Biochemist: The target is the bacterial chemotaxis protein CheW: MTRDHHGYLLFTLQGRRFAVNLLQVAEVDEPPPTWPIPGAAPCYAGAMNFHDTIVAVMDLAAFLGLPSCHDLEKVIVAAPRIASLAFLVERVIRIAPPEQATLGEAPDEPCASALLHLPEGECVLLDVAAIAQRAAETINL

The starting minibinder is: MRKKLTKEEKIKKMKKSIRSFLRYHERKLKKKIKEGASEEEIEKHINKVIRLLEQLIDLMEAFL

The predicted pose of the binder on its target:
Amino acid sequence: MTRDHHGYLLFTLQGRRFAVNLLQVAEVDEPPPTWPIPGAAPCYAGAMNFHDTIVAVMDLAAFLGLPSCHDLEKVIVAAPRIASLAFLVERVIRIAPPEQATLGEAPDEPCASALLHLPEGECVLLDVAAIAQRAAETINL
Amino acid sequence: MRKKLTKEEKIKKMKKSIRSFLRYHERKLKKKIKEGASEEEIEKHINKVIRLLEQLIDLMEAFL
């Protein structure tokens, strides 16, 4: 299906570095208007319009059990094949090409699939599919 | 965190959120009209809003 070696999108939560596989990302943008989803867990900022499709928007730090970030400057939209879901993050740093990265053992963090070793240091690689699966499970509390 | 909302309280909040969504799109439509949108462009905007509203309601209902 898709190749796994297009690189990694790097971003921050609470000043910590995280990454997702670029193949799991549809778009990075400034946060658009959102509309509240009553009864949703506090990590959900609301619903937004993404290219004429409604997607749920979550505060990713809050979802992962981290303190909420003060400034959520970017939204990362998941590839539609994975979920109708988007994540608010502090900052997007850069795209790291696959040849710069070495994969290490996943840390004990929710939805982590690996520790990513880059020239500027380590960051936690999150699996967007794992995030989507966990998010779907919490809807049915 | 918070006490669980009743289904009736969730529905009340849904209506408020839907009103906010519709007001946002009404403002966008008024801007298009002011800029000279054709009747066809106006109909396309309205149909798009209807389709988005259905999706928004479906999403909200998943959390009821």
């Amino acid at each position: 299906m898709t190749r796994d070696h297009h690189g990694y999108l790097l971003f921050t939560l609470q000043g910590r570095r995280f990454a997702v596989n670029l193949l799991q990302v549809a778009e990075v943008d400034e946060p658009p208007p959102t509309w509240p989803i009553p009864g949703a867990a506090p990590c959900y900022a609301g619903a937004m319009n993404f290219h004429d499709t409604i997607v749920a928007v979550m505060d990713l730090a809050a979802f992962l059990g981290l303190p909420s970030c003060h400034d959520l400057e970017k939204v990362i939209v998941a590839a539609p094949r994975i979920a109708s879901l988007a994540f608010l993050v502090e900052r997007v740093i850069r795209i790291a090409p696959p040849e710069q990265a070495t994969l290490g053992e996943a840390p004990d963090e929710p939805c982590a699939s690996a520790l990513l070793h880059l020239p500027e240091g380590e960051c936690v690689l999150l699996d967007v599919a794992a995030i989507a699966q966990r998010a779907a499970e919490t809807i049915n509390l | 965190m918070r006490k669980k909302l009743t289904k009736e309280e969730k529905i009340k909040k849904m209506k408020k959120s839907i009103r906010s969504f519709l007001r946002y799109h009404e403002r966008k439509l008024k801007k298009k009209i002011k800029e000279g949108a054709s009747e066809e462009e106006i109909e396309k905007h309205i149909n798009k809003v209807i389709r988005l509203l259905e999706q928004l309601i479906d999403l909200m209902e998943a959390f009821l």

Plausible as they may be, all structures and binding effects here are computed, not measured.

What does the first step, K3->A in the binder, do?

Structural biologist: K3 sits in a loop and has no lasting contact with CheW. The mutation is predicted to be neutral. Alanine doesn't engage the target either, and the starting design remains the parent sequence.

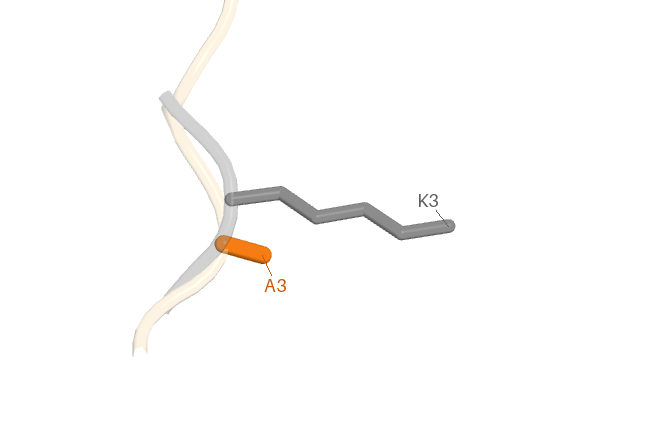
K3->A, with the old side chain in gray and the new in orange; target residues, blue in close-ups, are too distant to appear here. Only one of the repeated predictions is pictured each time, with dashes for its possible hydrogen bonds; only those that persist from model to model count as bonds in the text.

Biochemist: What about M1->T?

Structural biologist: M1, in the same loop, also lacks a stable partner on the target. The modelled interaction is essentially unchanged. Threonine finds no partner either, so M1 stays.

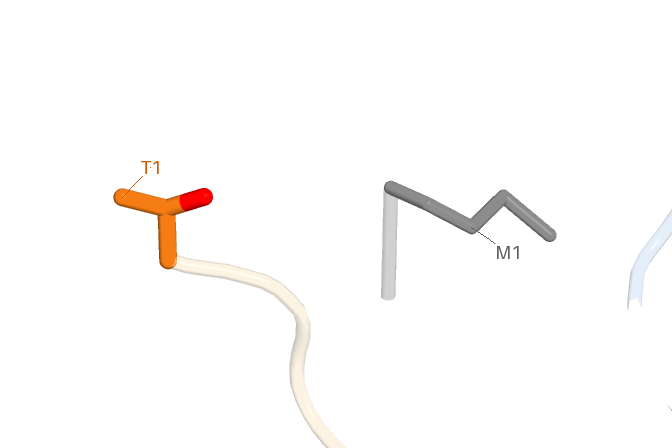
M1->T, with the old binder overlaid on the new pose and no target residue in range.

Biochemist: And I18->L, in helix 1?

Structural biologist: I18 makes no consistent contact with CheW. This mutation is predicted to be beneficial, and it enters the parent sequence. Leucine makes no consistent contact either, so the contacts don't explain the gain. It may fit better within the binder's own helices.

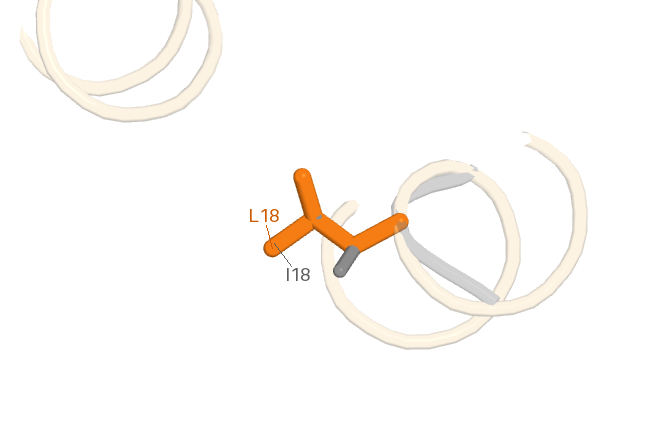
I18->L, with no target residue near enough to show.

Biochemist: What happens with F63->R?

Structural biologist: F63, in helix 2, rests against the target's I37, A40, Y44 and I139. The modelled interaction gets weaker, so F63 is kept. Arginine hydrogen-bonds to the backbone of CheW's G39 and I139 and still meets A40 and I139, but loses I37 and Y44. The binder's L59 also loses target A56. The new polar bonds apparently can't replace a ring covering this largely hydrophobic patch.

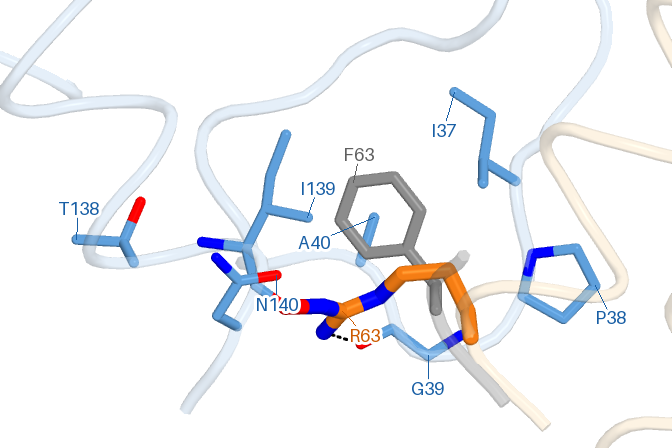
F63->R among target residues including I37, G39, A40 and I139.

Biochemist: How does the charge reversal K10->E fare?

Structural biologist: K10, in helix 1, lies against the target's G39. The prediction is neutral, and K10 stays. Glutamate only grazes CheW's P38 and G39, which suggests that neither the lysine's contact nor its charge contributes much.

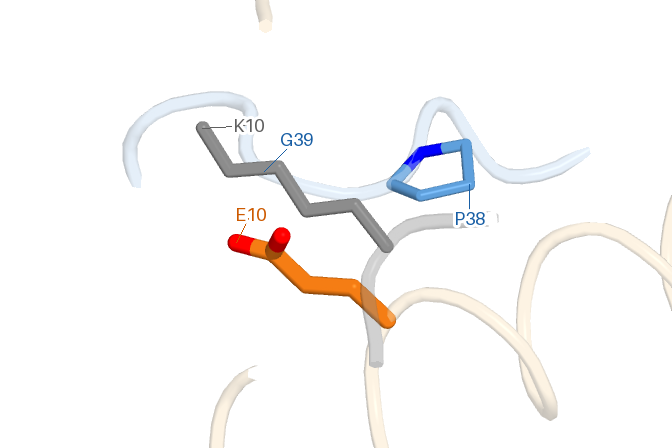
K10->E near target P38 and G39.

Biochemist: What does L59->M do?

Structural biologist: In the parent sequence, L59 of helix 2 contacts the target's I37 and A56. The modelled interaction holds about level, and the mutation isn't adopted. Methionine keeps those partners and adds CheW's I54 and V55. Either hydrophobic side chain seems adequate, and touching more residues isn't automatically an advantage.

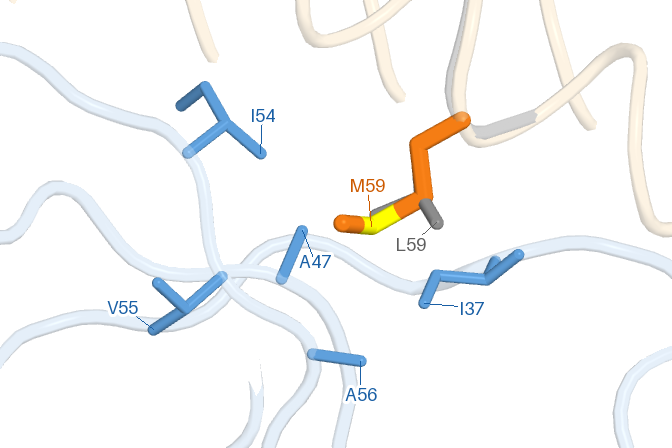
L59->M with target I37, A47, I54, V55 and A56.

Biochemist: And M14->F?

Structural biologist: M14, in helix 1, just brushes the target's P38. The mutation is predicted to be deleterious and is dropped. Phenylalanine does settle against P38, and the binder's M60 picks up target I37, so the contacts offer no clear explanation. Perhaps the rigid ring is harder to accommodate than flexible methionine.

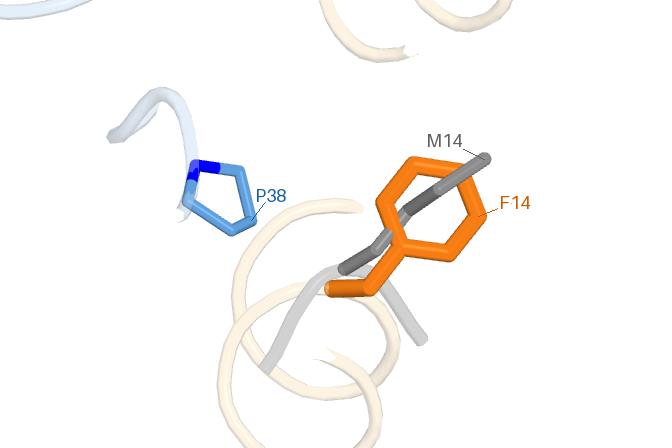
M14->F beside target P38.

Biochemist: Back at position 63, what about F63->M?

Structural biologist: The ring's partners on CheW are again I37, A40, Y44 and I139. Methionine weakens the modelled interaction, so F63 remains. It reaches I37, A40 and Y44 but not I139, although the binder's M14 gains target P38. Taken with arginine, this suggests that the site needs a broad side chain spanning the whole patch, and hydrophobicity alone isn't enough.

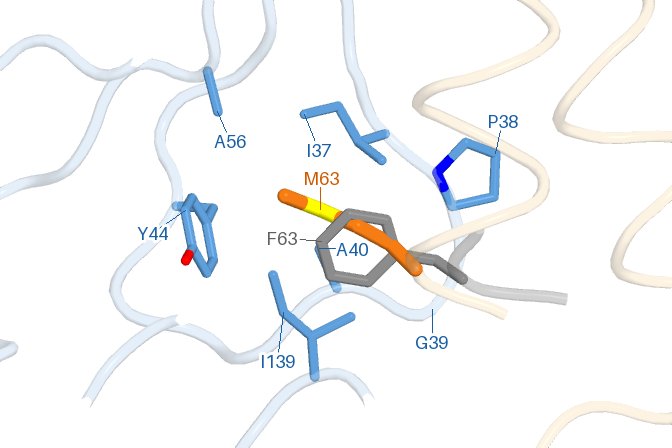
F63->M among target residues including I37, A40, Y44 and I139.

Biochemist: What comes of S20->M?

Structural biologist: S20, in helix 1, makes only glancing contact with the target's W35. The predicted effect is deleterious, and serine stays. Methionine merely skims CheW's W35 and P36, so it probably adds greasy bulk without burying it, while giving up a hydroxyl that could bond to the tryptophan.

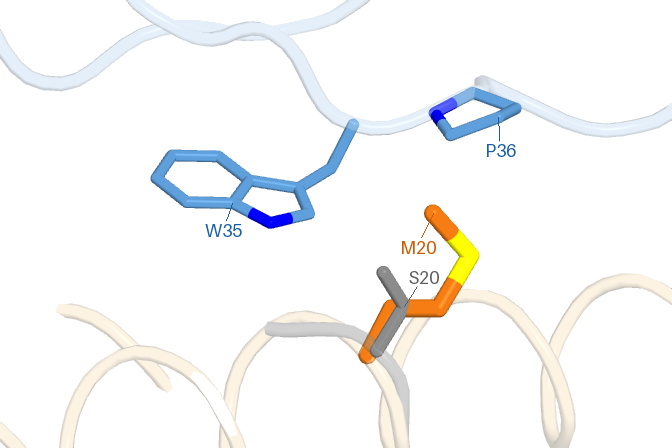
S20->M near target W35 and P36.

Biochemist: And next door, F21->M?

Structural biologist: F21 leans on the target's W35. The modelled interaction becomes weaker, leaving the parent sequence as it is. Methionine still touches W35. Elsewhere, binder M14 and M60 gain target P38 and I37, respectively, while binder L52 loses target T53. An aromatic ring likely matches tryptophan better than a flexible chain does.

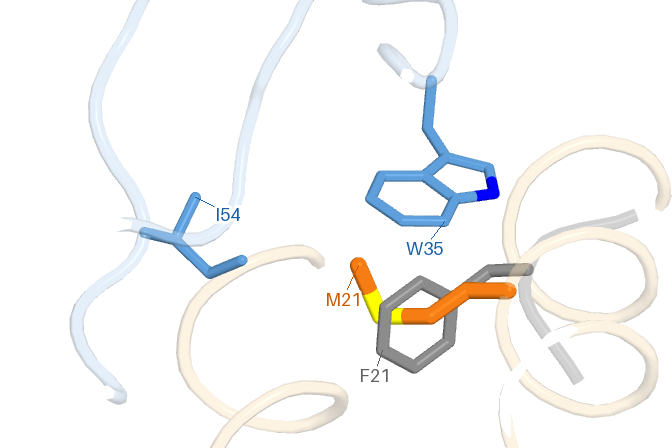
F21->M with target W35 and I54.

Biochemist: How about S17->T?

Structural biologist: S17, in helix 1, hydrogen-bonds to the backbone of the target's P36. The modelled interaction gets stronger, and T17 joins L18 in the parent sequence. Threonine preserves the bond and also nestles against CheW's W35 and P36, while the binder's M14 gains target P38. Its extra methyl group seems to add packing without sacrificing the hydroxyl.

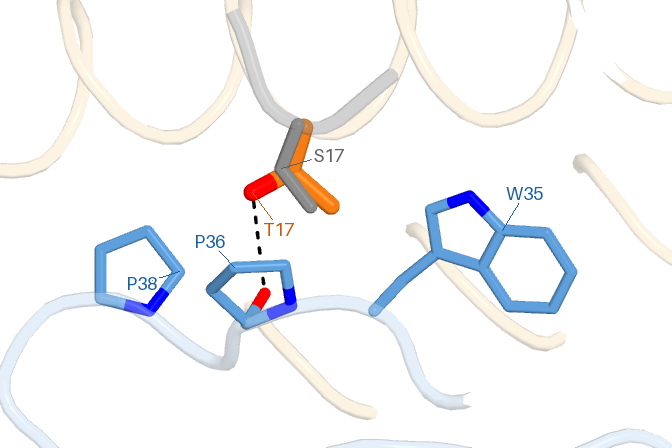
S17->T with target W35, P36 and P38.

Biochemist: What does K13->G do?

Structural biologist: K13, also in helix 1, rests on the target's P38. This step is predicted to be beneficial, so G13 is carried forward. Glycine hardly reaches P38, but the binder's loop residue L5 now meets target G39. Glycine usually destabilizes a helix, yet removing the long lysine may give that loop room to approach CheW.

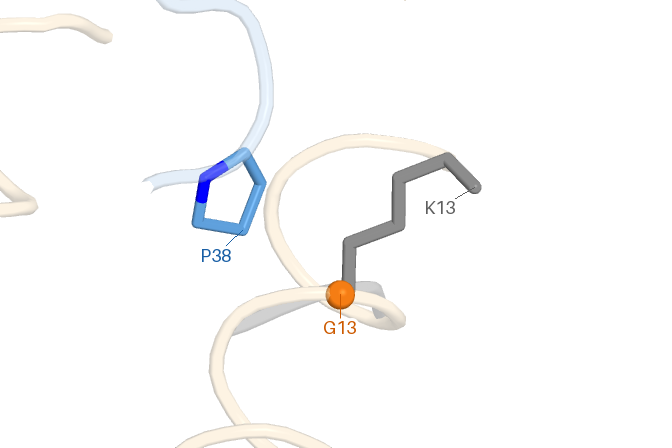
K13->G beside target P38.

Biochemist: From that parent sequence, what about T17->I?

Structural biologist: T17 has its hydrogen bond to the backbone of target P36. Isoleucine is predicted to be deleterious, and threonine is retained. The new side chain lies against CheW's W35 and P36 but cannot make the bond. The binder also loses a hydrogen bond from S20 to target W35 and a contact from F21 to target I54, both present in the parent sequence. Comparing serine, threonine and isoleucine suggests that extra packing helps here provided the hydroxyl survives.

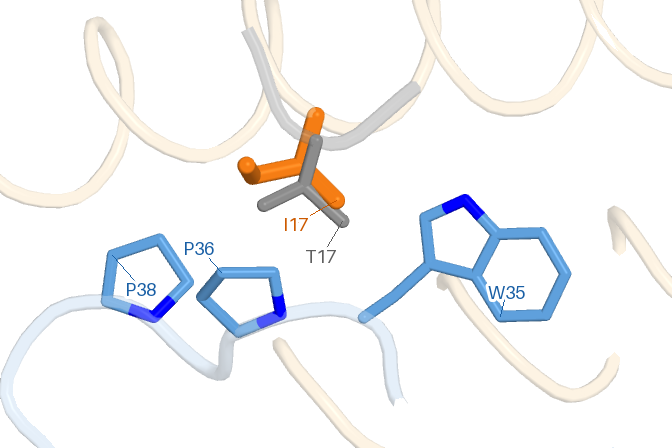
T17->I with target W35, P36 and P38.

Biochemist: And L59->E?

Structural biologist: L59 now sits against the target's I37, A47 and A56. The modelled interaction gets much weaker, so leucine stays. Glutamate makes only faint contact with CheW's I37, I54 and A56. Binder L5 and F21 lose target G39 and I54, respectively, though binder T17 and M60 gain packing with target P36 and I37. Since methionine is tolerated, the likely problem is putting a charge into a hydrophobic site, where it must shed water with little in return.

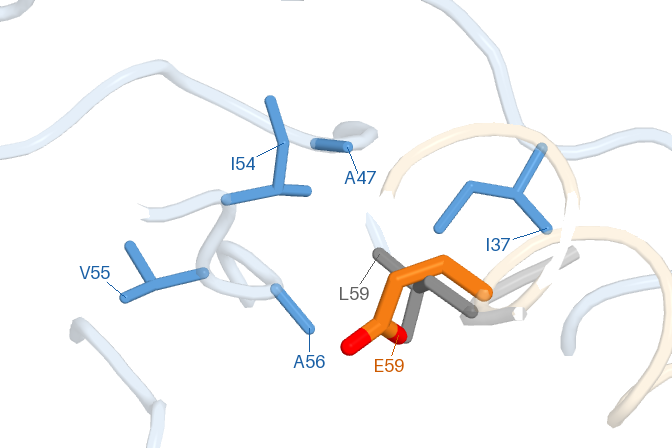
L59->E with target I37, A47, I54, V55 and A56.

Biochemist: What happens with R2->M?

Structural biologist: R2 is a loop residue with no persistent target contact. The mutation is predicted to be neutral and isn't kept. Methionine forms no lasting contact either, in line with the other mutations at this tip of the binder.

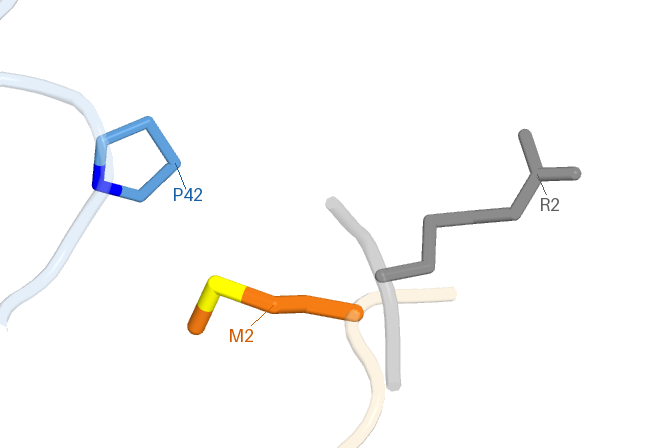
R2->M with target P42.

Biochemist: How does L56->V fare?

Structural biologist: L56, in helix 2, presses on the target's I54. The mutation is predicted to be strongly deleterious, and L56 remains. Valine still touches I54, but binder F21 loses that same residue and binder L52 loses target T53. Shorter and less suited to a helix, valine may unsettle how both helices meet the target's strand.

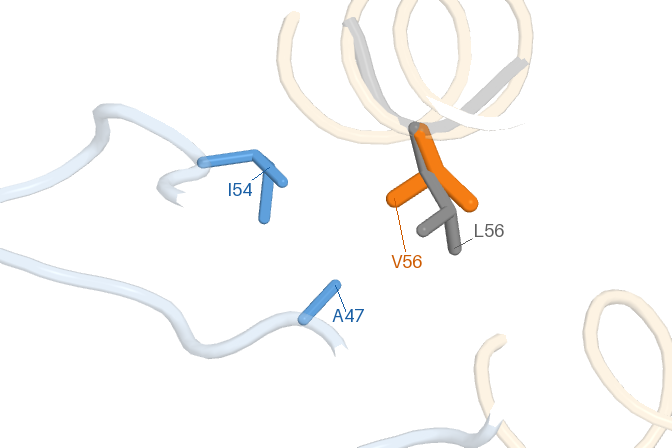
L56->V with target A47 and I54.

Biochemist: Which design comes out best overall?

Structural biologist: The one carrying K13->G + S17->T + I18->L. Its modelled interaction is much stronger than the starting design's, and its interface is predicted with confidence. Its sequence is: MRKKLTKEEKIKGMKKTLRSFLRYHERKLKKKIKEGASEEEIEKHINKVIRLLEQLIDLMEAFL

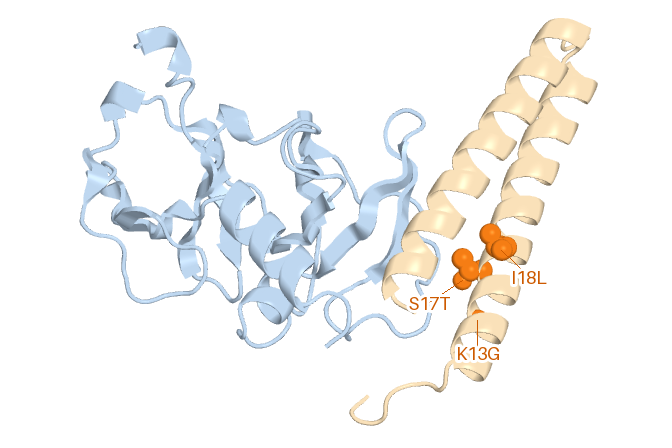
The final complex, with CheW in pale blue, the binder in pale orange and side chains that differ from the start as orange spheres.

Biochemist: So what does CheW want from a binder?

Structural biologist: The predictions favor hydrophobic coverage of the target's W35 to A40 loop and the strands around I54, supported by well-placed hydrogen bonds.

On binder helix 2, that means leucine at 56 against target I54, leucine or methionine at 59 against target I37 and A56, and phenylalanine at 63 spanning target I37, A40, Y44 and I139. Binder L52 also lies on the strands, and Q55 bonds to the backbone of target D52 and I54, though no step tests either.

On helix 1, the predictions favor phenylalanine at 21 against target W35, serine at 20 bonding to that tryptophan, and threonine at 17 bonding to the backbone of target P36. Glycine at 13 and leucine at 18 are preferred too, probably for indirect reasons, while the mutations at binder positions 1, 2, 3 and 10 make little difference.

They argue most strongly against a negative charge at binder position 59 or shortening 56 to valine. They also disfavor removing the rings at 21 and 63, losing the hydroxyl at 17, and adding bulk at 14 or 20.